# Designing a minibinder against a DUF2147 protein

The target is a DUF2147 domain-containing protein from Flavobacteriaceae.

Target sequence: MKKIAVYLVLSAFVSVLFPQTKADKIIGEYWTETKEGKIEIFKKDNKYFGKIMWRKDARLDTENPDENLRDRSVIGVVFMKDFVFKKDKWVGGEVYSIENGGTYSGKMWLENNDDTLKMRGYLGLSLFGKTATFTRVE

Starting binder sequence: DEEEIEEEKEELKKNLERLKEIFAEAKKKGDKALFFEMLDESTRNFYRGLKMAFVVGHFDVPEEFKEPLRELAKEIREFLGVEEQ

Here is the predicted structure of the unmutated complex.
Amino acid sequence: MKKIAVYLVLSAFVSVLFPQTKADKIIGEYWTETKEGKIEIFKKDNKYFGKIMWRKDARLDTENPDENLRDRSVIGVVFMKDFVFKKDKWVGGEVYSIENGGTYSGKMWLENNDDTLKMRGYLGLSLFGKTATFTRVE
Amino acid sequence: DEEEIEEEKEELKKNLERLKEIFAEAKKKGDKALFFEMLDESTRNFYRGLKMAFVVGHFDVPEEFKEPLRELAKEIREFLGVEEQ
């Protein structure tokens, strides 16, 4: 009884001291749809970012419009920038594509009990774009 | 949600009609440079998205707008004399 009750109280107390915001649910690591890449979503200065953590095909950033960046590894590139949480979505950010060097407006949301991350890249209207799917790393 | 989707569909319709007007004016005058000069930020982004959907092939579009957007992309491409990329 006392041992079990102490653990429950400590667990609840820790949760109160470090509350998990709804916006912070996106933080973590995710597999790309093919599982040939892994990304990390992280928070900085009250905004959300995405970084390439691993790829099966570790290549250089050869399509980058900035010639000074073309020799860098794509591993570690922060390709999702400045997303803010609003109305259950992360919006207002930009997404860089290593495949074509393009930069797009982005919005993200969670599905499937927070285990699936959707990211839509678009130009102008979000209806006019493409959606990528990521799955949370267990 | 439905309200945000309908708002974006109305904005899509506005951009489509405005881009058609810009194209028609440039075509009437036979002036390719005028086409680009008449674009504002909204119509420029719309034209770029049109190319991403029907020239590059990476973007999706709502089904109800697919054929009018495809036809406009084809007509603009033929007027400007650019090959598909």
């Amino acid at each position: 009884m006392k041992k079990i009750a102490v653990y429950l109280v400590l667990s609840a107390f820790v949760s109160v001291l470090f509350p998990q915001t709804k916006a912070d649910k996106i933080i973590g690591e995710y597999w790309t749809e093919t599982k040939e890449g892994k990304i990390e979503i992280f928070k900085k200065d009250n905004k959300y970012f995405g970084k390439i953590m691993w790829r099966k095909d570790a290549r250089l950033d050869t399509e980058n419009p900035d010639e000074n960046l073309r020799d860098r590894s794509v591993i570690g590139v922060v390709f999702m920038k400045d997303f803010v949480f609003k109305k259950d979505k992360w919006v207002g950010g930009e997404v860089y594509s290593i495949e074509n060097g393009g930069t797009y407006s982005g919005k993200m949301w969670l599905e499937n009990n927070d285990d699936t991350l959707k990211m839509r890249g678009y130009l102008g209207l979000s209806l006019f774009g493409k959606t990528a799917t990521f799955t949370r790393v267990e | 949600d439905e309200e945000e989707i309908e708002e974006e569909k109305e904005e899509l319709k506005k951009n489509l009609e405005r881009l058609k007007e810009i194209f028609a004016e440039a075509k009437k005058k036979g002036d390719k440079a005028l086409f680009f000069e008449m674009l504002d930020e909204s119509t420029r982004n719309f034209y770029r998205g049109l190319k991403m959907a029907f020239v590059v092939g990476h973007f999706d579009v709502p089904e109800e707008f697919k054929e009018p957007l495809r036809e406009l992309a084809k007509e603009i491409r033929e007027f400007l004399g650019v090959e598909e990329q």

Every structure and every verdict on binding here comes from computational prediction, and none from measurement.

## The binder's loop and neighbouring helices

What does Glu8→Leu + Phe59→Trp do to the starting binder?

Result: The pair is predicted to be strongly damaging. In the starting design, binder Glu8 in helix 1 hydrogen-bonds to target Ser126 and the backbone of Leu127. Binder Phe59, in a loop, nestles against target Tyr104, Tyr122, Leu123, Phe128 and Gly129. A leucine side chain cannot make those hydrogen bonds, and tryptophan may be too bulky, but the candidate has no reliable bound structure and either substitution could be responsible.

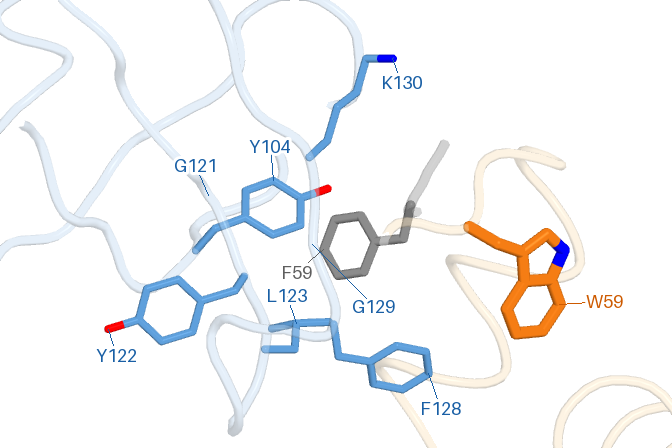
Binder Phe59→Trp, overlaid on the earlier design's pose near target Tyr104, Tyr122 and Phe128, with the old side chain in gray, the new one in orange and target residues in blue. In every panel, a dashed line is a polar contact in that particular model; the text counts only contacts that most of the models share.

How does Val61→Asn, in the same binder loop, compare with the starting design?

Result: It is predicted to be deleterious. Binder Val61 rests against target Phe128, and with asparagine there the binder cannot be placed with confidence. A polar amide is probably a poorer neighbour for that aromatic ring than valine's hydrocarbon.

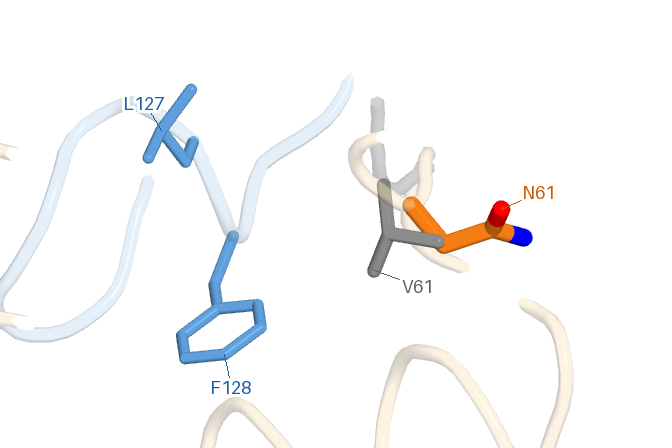
Binder Val61→Asn beside target Leu127 and Phe128.

What about Asn45→Leu + Arg48→Ile in the binder's helix 3?

Result: This candidate is predicted to be damaging. Binder Asn45 only grazes target Leu123 and Gly124, while binder Arg48 lies against Leu123. More hydrophobic side chains might seem natural next to a leucine, yet no dependable complex emerges. Short, branched isoleucine may lack arginine's reach, though the two effects cannot be separated.

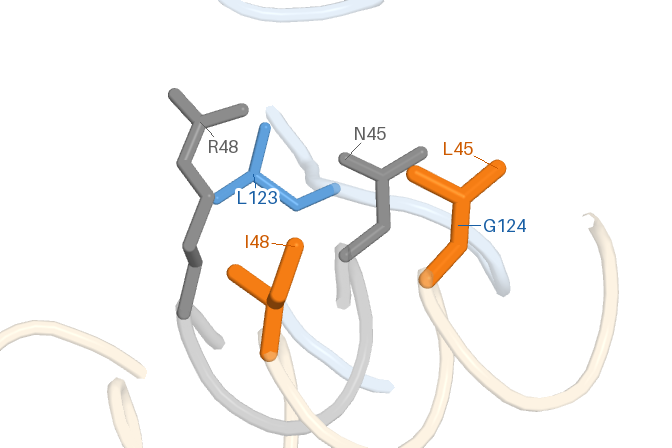
Binder Asn45→Leu + Arg48→Ile next to target Leu123 and Gly124.

Staying in helix 3, how does the binder take Phe46→Trp?

Result: The substitution is predicted to be deleterious. Binder Phe46 makes an aromatic contact with target Phe128. Tryptophan is also aromatic, so its larger size is a plausible problem, although the candidate's placement is too uncertain to show a clash.

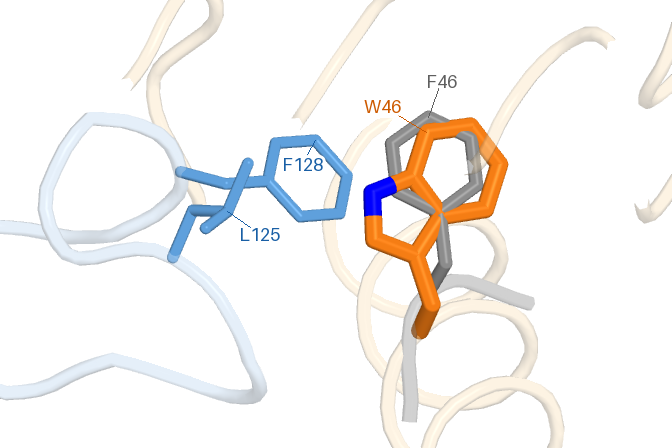
Binder Phe46→Trp with target Leu125 and Phe128.

What happens with Leu12→Met + Phe59→Tyr in the binder?

Result: Together they are predicted to be damaging. Binder Leu12, in helix 1, touches target Leu125, and binder Phe59 sits among the target's aromatic rings. Methionine is more flexible than leucine, and tyrosine adds a hydroxyl that needs a partner if buried. Either could unsettle the fit, and there is no trustworthy complex to tell which.

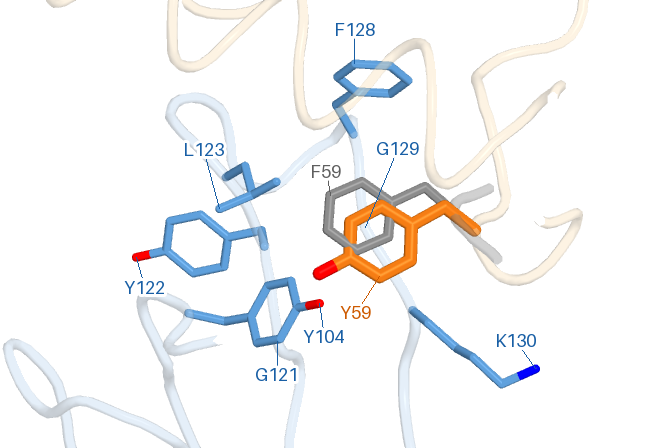
Binder Phe59→Tyr among target Tyr104, Tyr122, Leu123 and Phe128.

What is the effect of Asp60→Ala in the binder's loop?

Result: It is predicted to be severely deleterious, and the starting design remains the running best. Binder Asp60 shares a backbone-to-backbone hydrogen bond with target Gly129. Alanine could in principle keep that bond, yet the candidate has no well-defined binding mode. The starting contacts do not explain so large a loss.

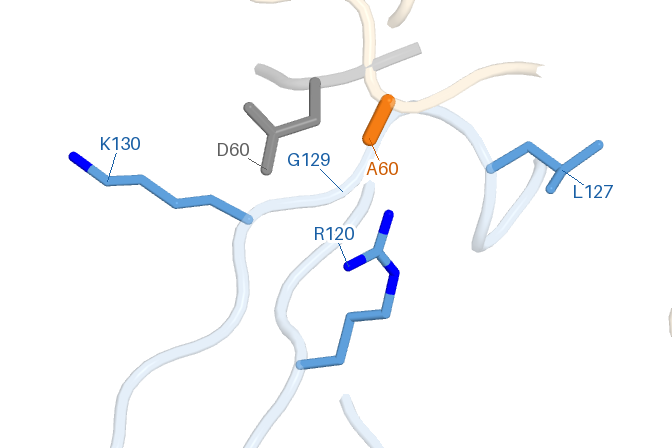
Binder Asp60→Ala near target Arg120, Gly129 and Lys130.

## The rim near target Asn100 and Lys130

How does His58→Glu, also in the binder's loop, fare?

Result: The substitution is predicted to be beneficial, and this candidate becomes the running best. Histidine and glutamate both merely brush target Asn100 and Lys130, so no new contact accounts for the gain. One reasonable inference is that a negative charge suits the surroundings of the positive lysine, since charges can attract without close packing. Glu58 is carried forward.

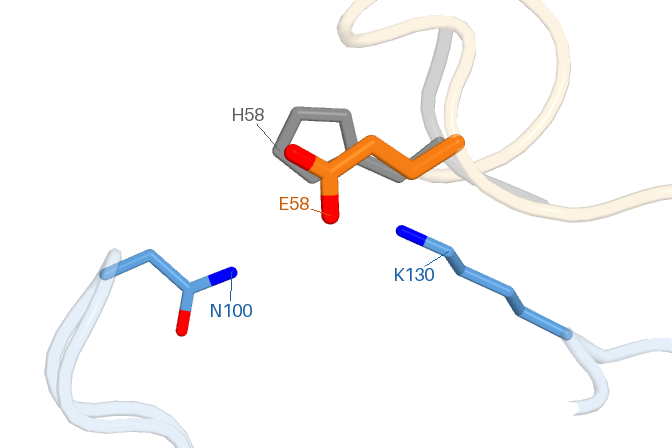
Binder His58→Glu beside target Asn100 and Lys130.

On that new background, what do binder substitutions Lys9→Pro + Glu58→Arg do?

Result: The combination is predicted to be highly damaging. Binder Lys9 has only a glancing contact with target Leu127, but it lies in helix 1, where proline would remove a backbone hydrogen-bond donor and could distort the helix. Arginine meanwhile reverses the charge near target Lys130. The complex becomes uncertain, and this pair alone cannot apportion the loss.

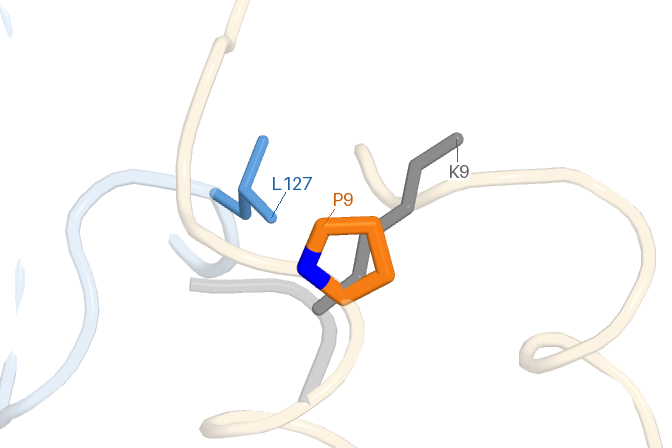
Binder Lys9→Pro near target Leu127, overlaid on the earlier design's pose.

And what does binder Glu58→Arg do by itself?

Result: Alone, it is predicted to be deleterious. Arginine keeps the light touch on target Asn100 and Lys130 and also skims target Glu99, without forming a firm interaction. That fits a preference for negative charge at binder position 58. The loss is smaller than with the preceding pair, suggesting that the proline adds harm of its own.

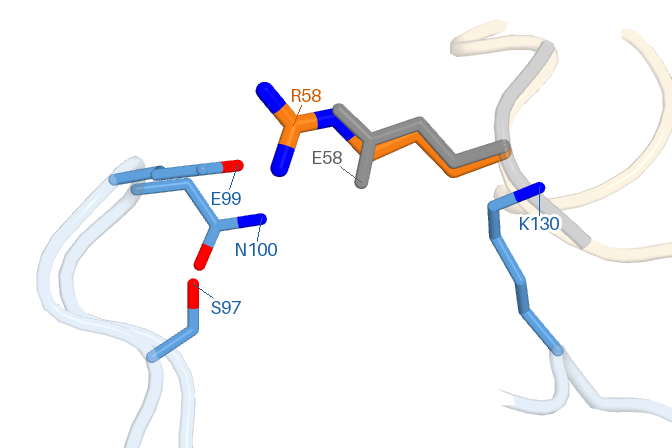
Binder Glu58→Arg with target Glu99, Asn100 and Lys130.

## Helix contacts with target Ser126 and Tyr104

In the binder's helix 1, what follows from Glu8→Arg?

Result: This charge reversal is predicted to be strongly deleterious. In the running best, binder Glu8 lies against target Ser126 and Leu127, hydrogen-bonding to the serine and to the leucine's backbone. A carboxylate readily accepts hydrogen bonds, whereas arginine's side chain donates them. That mismatch probably explains why the candidate finds no convincing position on the target.

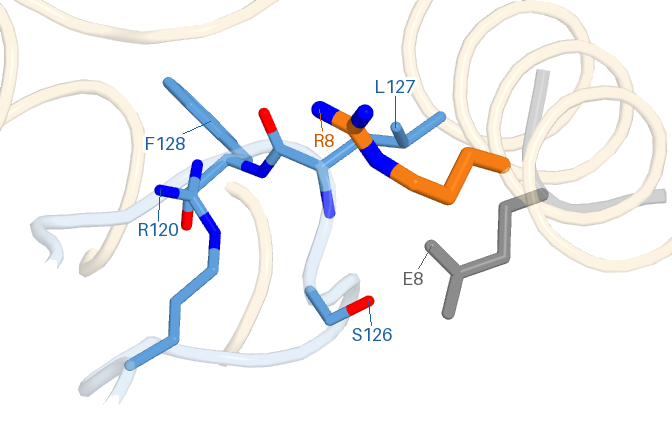
Binder Glu8→Arg, overlaid on the earlier design's pose near target Arg120, Ser126 and Leu127.

How does the binder respond to Asn45→Ser + Met52→Ser in helix 3?

Result: The pair is predicted to be severely damaging. Binder Asn45 has little contact with target Leu123 and Gly124, but binder Met52 leans on the ring of target Tyr104. Small, polar serine is unlikely to replace that packing. This is a plausible cause, though neither substitution is tested alone and the new contacts cannot be read reliably.

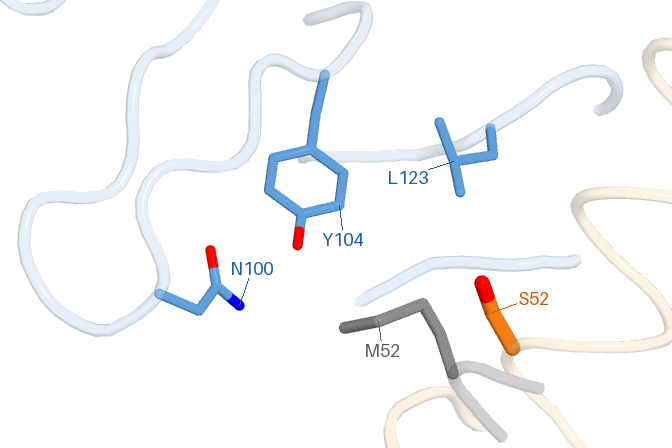
Binder Met52→Ser near target Asn100, Tyr104 and Leu123.

## The binder's loop beside target Gly129

What does Asp60→Tyr do in the binder's loop?

Result: It is predicted to be highly deleterious. In the running best, which now carries Glu58, binder Asp60 forms a salt bridge with target Arg120 as well as its backbone hydrogen bond to target Gly129. Tyrosine keeps the backbone bond and loses the salt bridge. Backbone pairing alone therefore seems insufficient, pointing to a role for the negative charge.

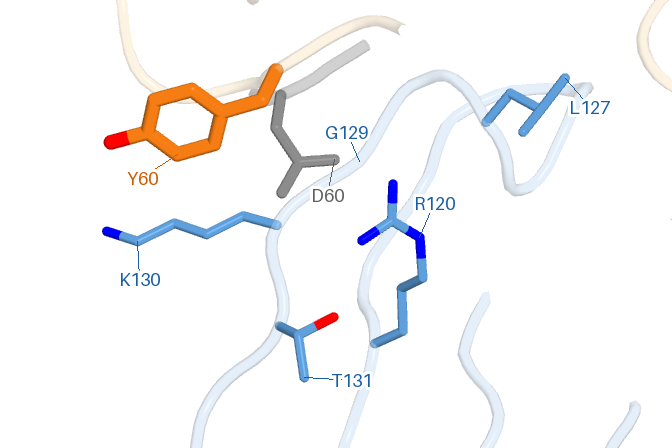
Binder Asp60→Tyr with target Arg120, Gly129 and Lys130.

How about Asp60→Lys at the same binder position?

Result: Lysine is predicted to be strongly damaging too. It puts a positive charge where aspartate pairs with target Arg120, presumably turning attraction into repulsion. No credible bound arrangement remains.

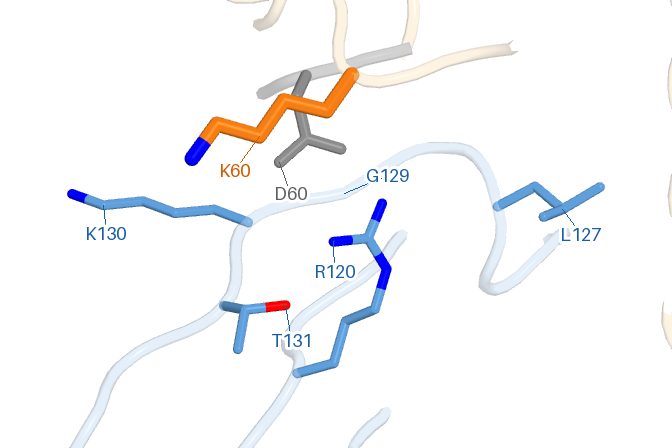
Binder Asp60→Lys, overlaid on the earlier design's pose beside target Arg120 and Gly129.

What comes of changing adjacent binder residues with Phe59→Asn + Asp60→Ser?

Result: This candidate is predicted to be severely deleterious. Asparagine has no ring to set against target Tyr104, Tyr122 and Phe128, and serine has no charge to offer target Arg120. Both losses could contribute, but the complex is too poorly defined to confirm either.

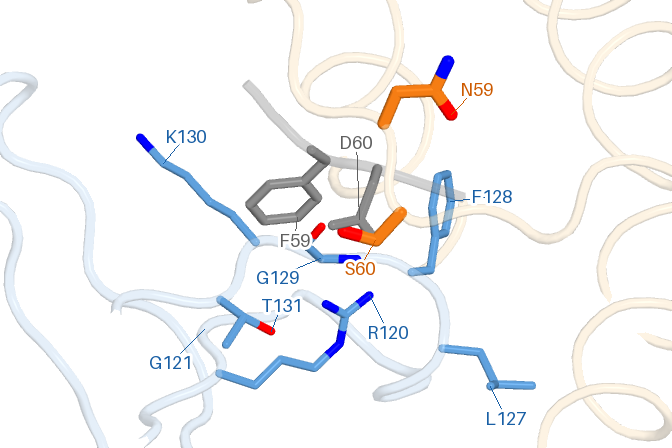
Binder Phe59→Asn + Asp60→Ser, overlaid on the earlier design's pose near target Arg120, Phe128 and Gly129.

Where does Asn15→Gln + Asp60→Glu leave the binder?

Result: The pair is predicted to be neutral and is not carried forward. Binder position 15, in helix 1, makes no consistent target contact with either side chain. Binder Glu60 preserves both the salt bridge to target Arg120 and the backbone bond to target Gly129. Of the replacements tried at position 60, only this acidic one appears in a tolerated candidate, suggesting that charge matters more than exact length.

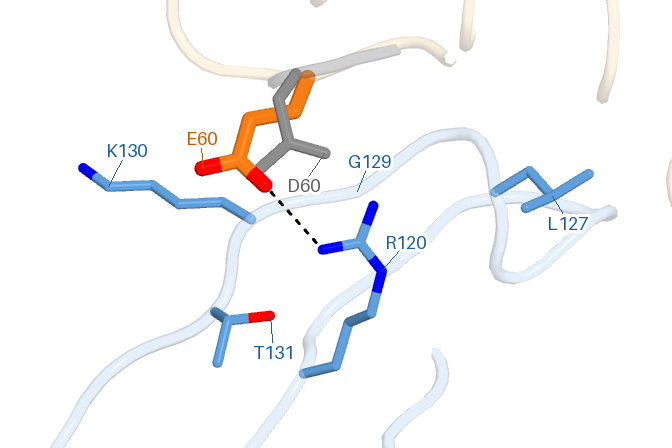
Binder Asp60→Glu beside target Arg120 and Gly129.

## Along the target loop from Leu123 to Phe128

What do Glu11→Leu + Gly49→Ser, in the binder's helices 1 and 3, bring?

Result: They are predicted to be strongly advantageous, and both enter the running best. Binder position 11 touches target Leu125 before and after, but leucine gives it a nonpolar partner in place of a charged one. Binder Gly49 hardly reaches target Leu123 and Phe128, whereas Ser49 hydrogen-bonds to the backbone of Leu123 and sits against Phe128.

Nearby contacts shift as well. Binder Glu8 now meets target Leu125, and binder Leu12 and Pro62 gain contact with target Phe128 while binder Val61 loses it. The target loop seems to be seated more snugly, but neither substitution can take the credit alone.

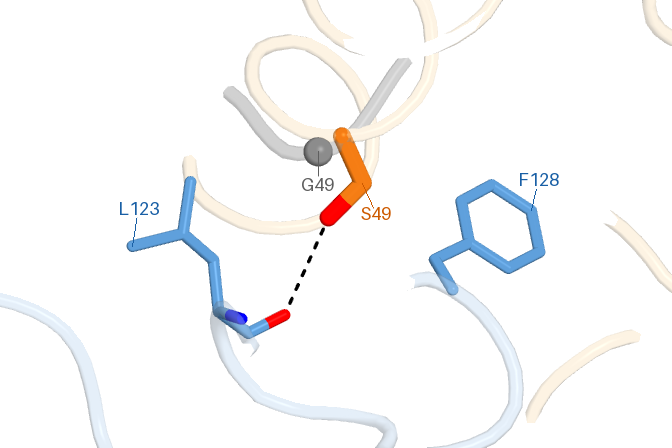
Binder Gly49→Ser with target Leu123 and Phe128.

From this running best, what is the effect of binder substitutions Leu12→Val + Phe59→Asn?

Result: The combination is predicted to be highly damaging, so the running best stands. Binder Leu12 now touches both target Leu125 and Phe128, and valine is shorter and less suited to a helix. Asparagine at binder position 59 removes the ring that meets target Tyr104, Tyr122 and Phe128. Lost hydrophobic packing at either site could explain why the binder no longer settles into a clear position.

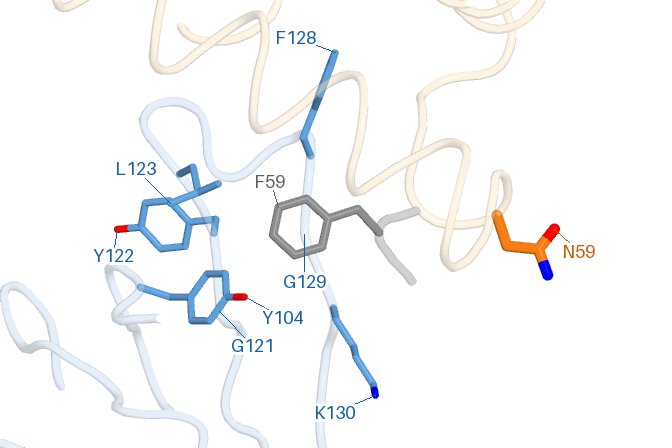
Binder Phe59→Asn, overlaid on the earlier design's pose among target Tyr104, Tyr122 and Phe128.

## The interface as a whole

The best design overall carries Glu11→Leu + Gly49→Ser + His58→Glu. It is predicted to be a large improvement on the start, with a confidently modelled interface.

Final binder sequence: DEEEIEEEKELLKKNLERLKEIFAEAKKKGDKALFFEMLDESTRNFYRSLKMAFVVGEFDVPEEFKEPLRELAKEIREFLGVEEQ

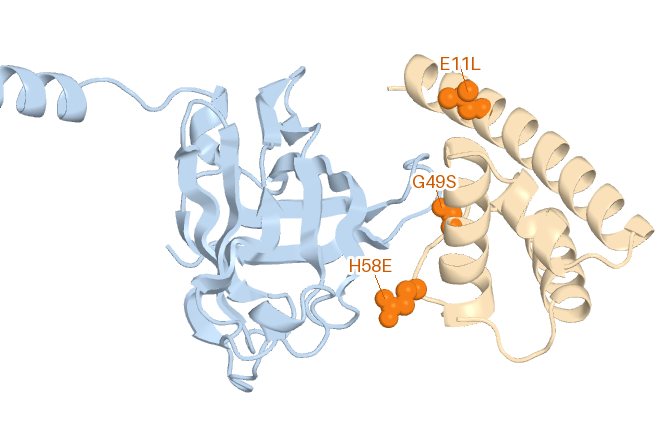
The whole final complex, with the target in pale blue, the binder in pale orange and the side chains from Glu11→Leu + Gly49→Ser + His58→Glu as orange spheres.

The predictions favor a binder that surrounds target Leu123, Leu125, Leu127 and Phe128 with closely fitting, mostly nonpolar side chains. Binder Leu11, Leu12 and Phe46 cover target Leu125, while binder Leu12, Phe46, Leu50, Pro62 and Leu69 gather around target Phe128. Binder Asn45 and Arg48 lie against target Leu123, and binder Met52 against target Tyr104. Binder Phe59 spans the target's loop and its strand residues Tyr104 and Tyr122. Every candidate replacing that phenylalanine fares worse, although each also carries another substitution.

Around this core, the predictions favor specific polar groups on the binder: a hydrogen-bond acceptor such as glutamate at position 8 for target Ser126 and the Leu127 backbone, glutamate at 58 near target Lys130, and aspartate or glutamate at 60 for target Arg120, with its backbone paired to target Gly129. A small hydrogen-bonding serine at binder position 49 is favored in combination with leucine at 11.

In the binder, they argue against positive charge at positions 8, 58 or 60, any loss of the acid at 60, tryptophan at 46, asparagine at 61 and probably proline at 9. More tentatively, since the evidence comes from paired substitutions, they also discourage shrinking the hydrophobic side chains at 12, 52 and 59.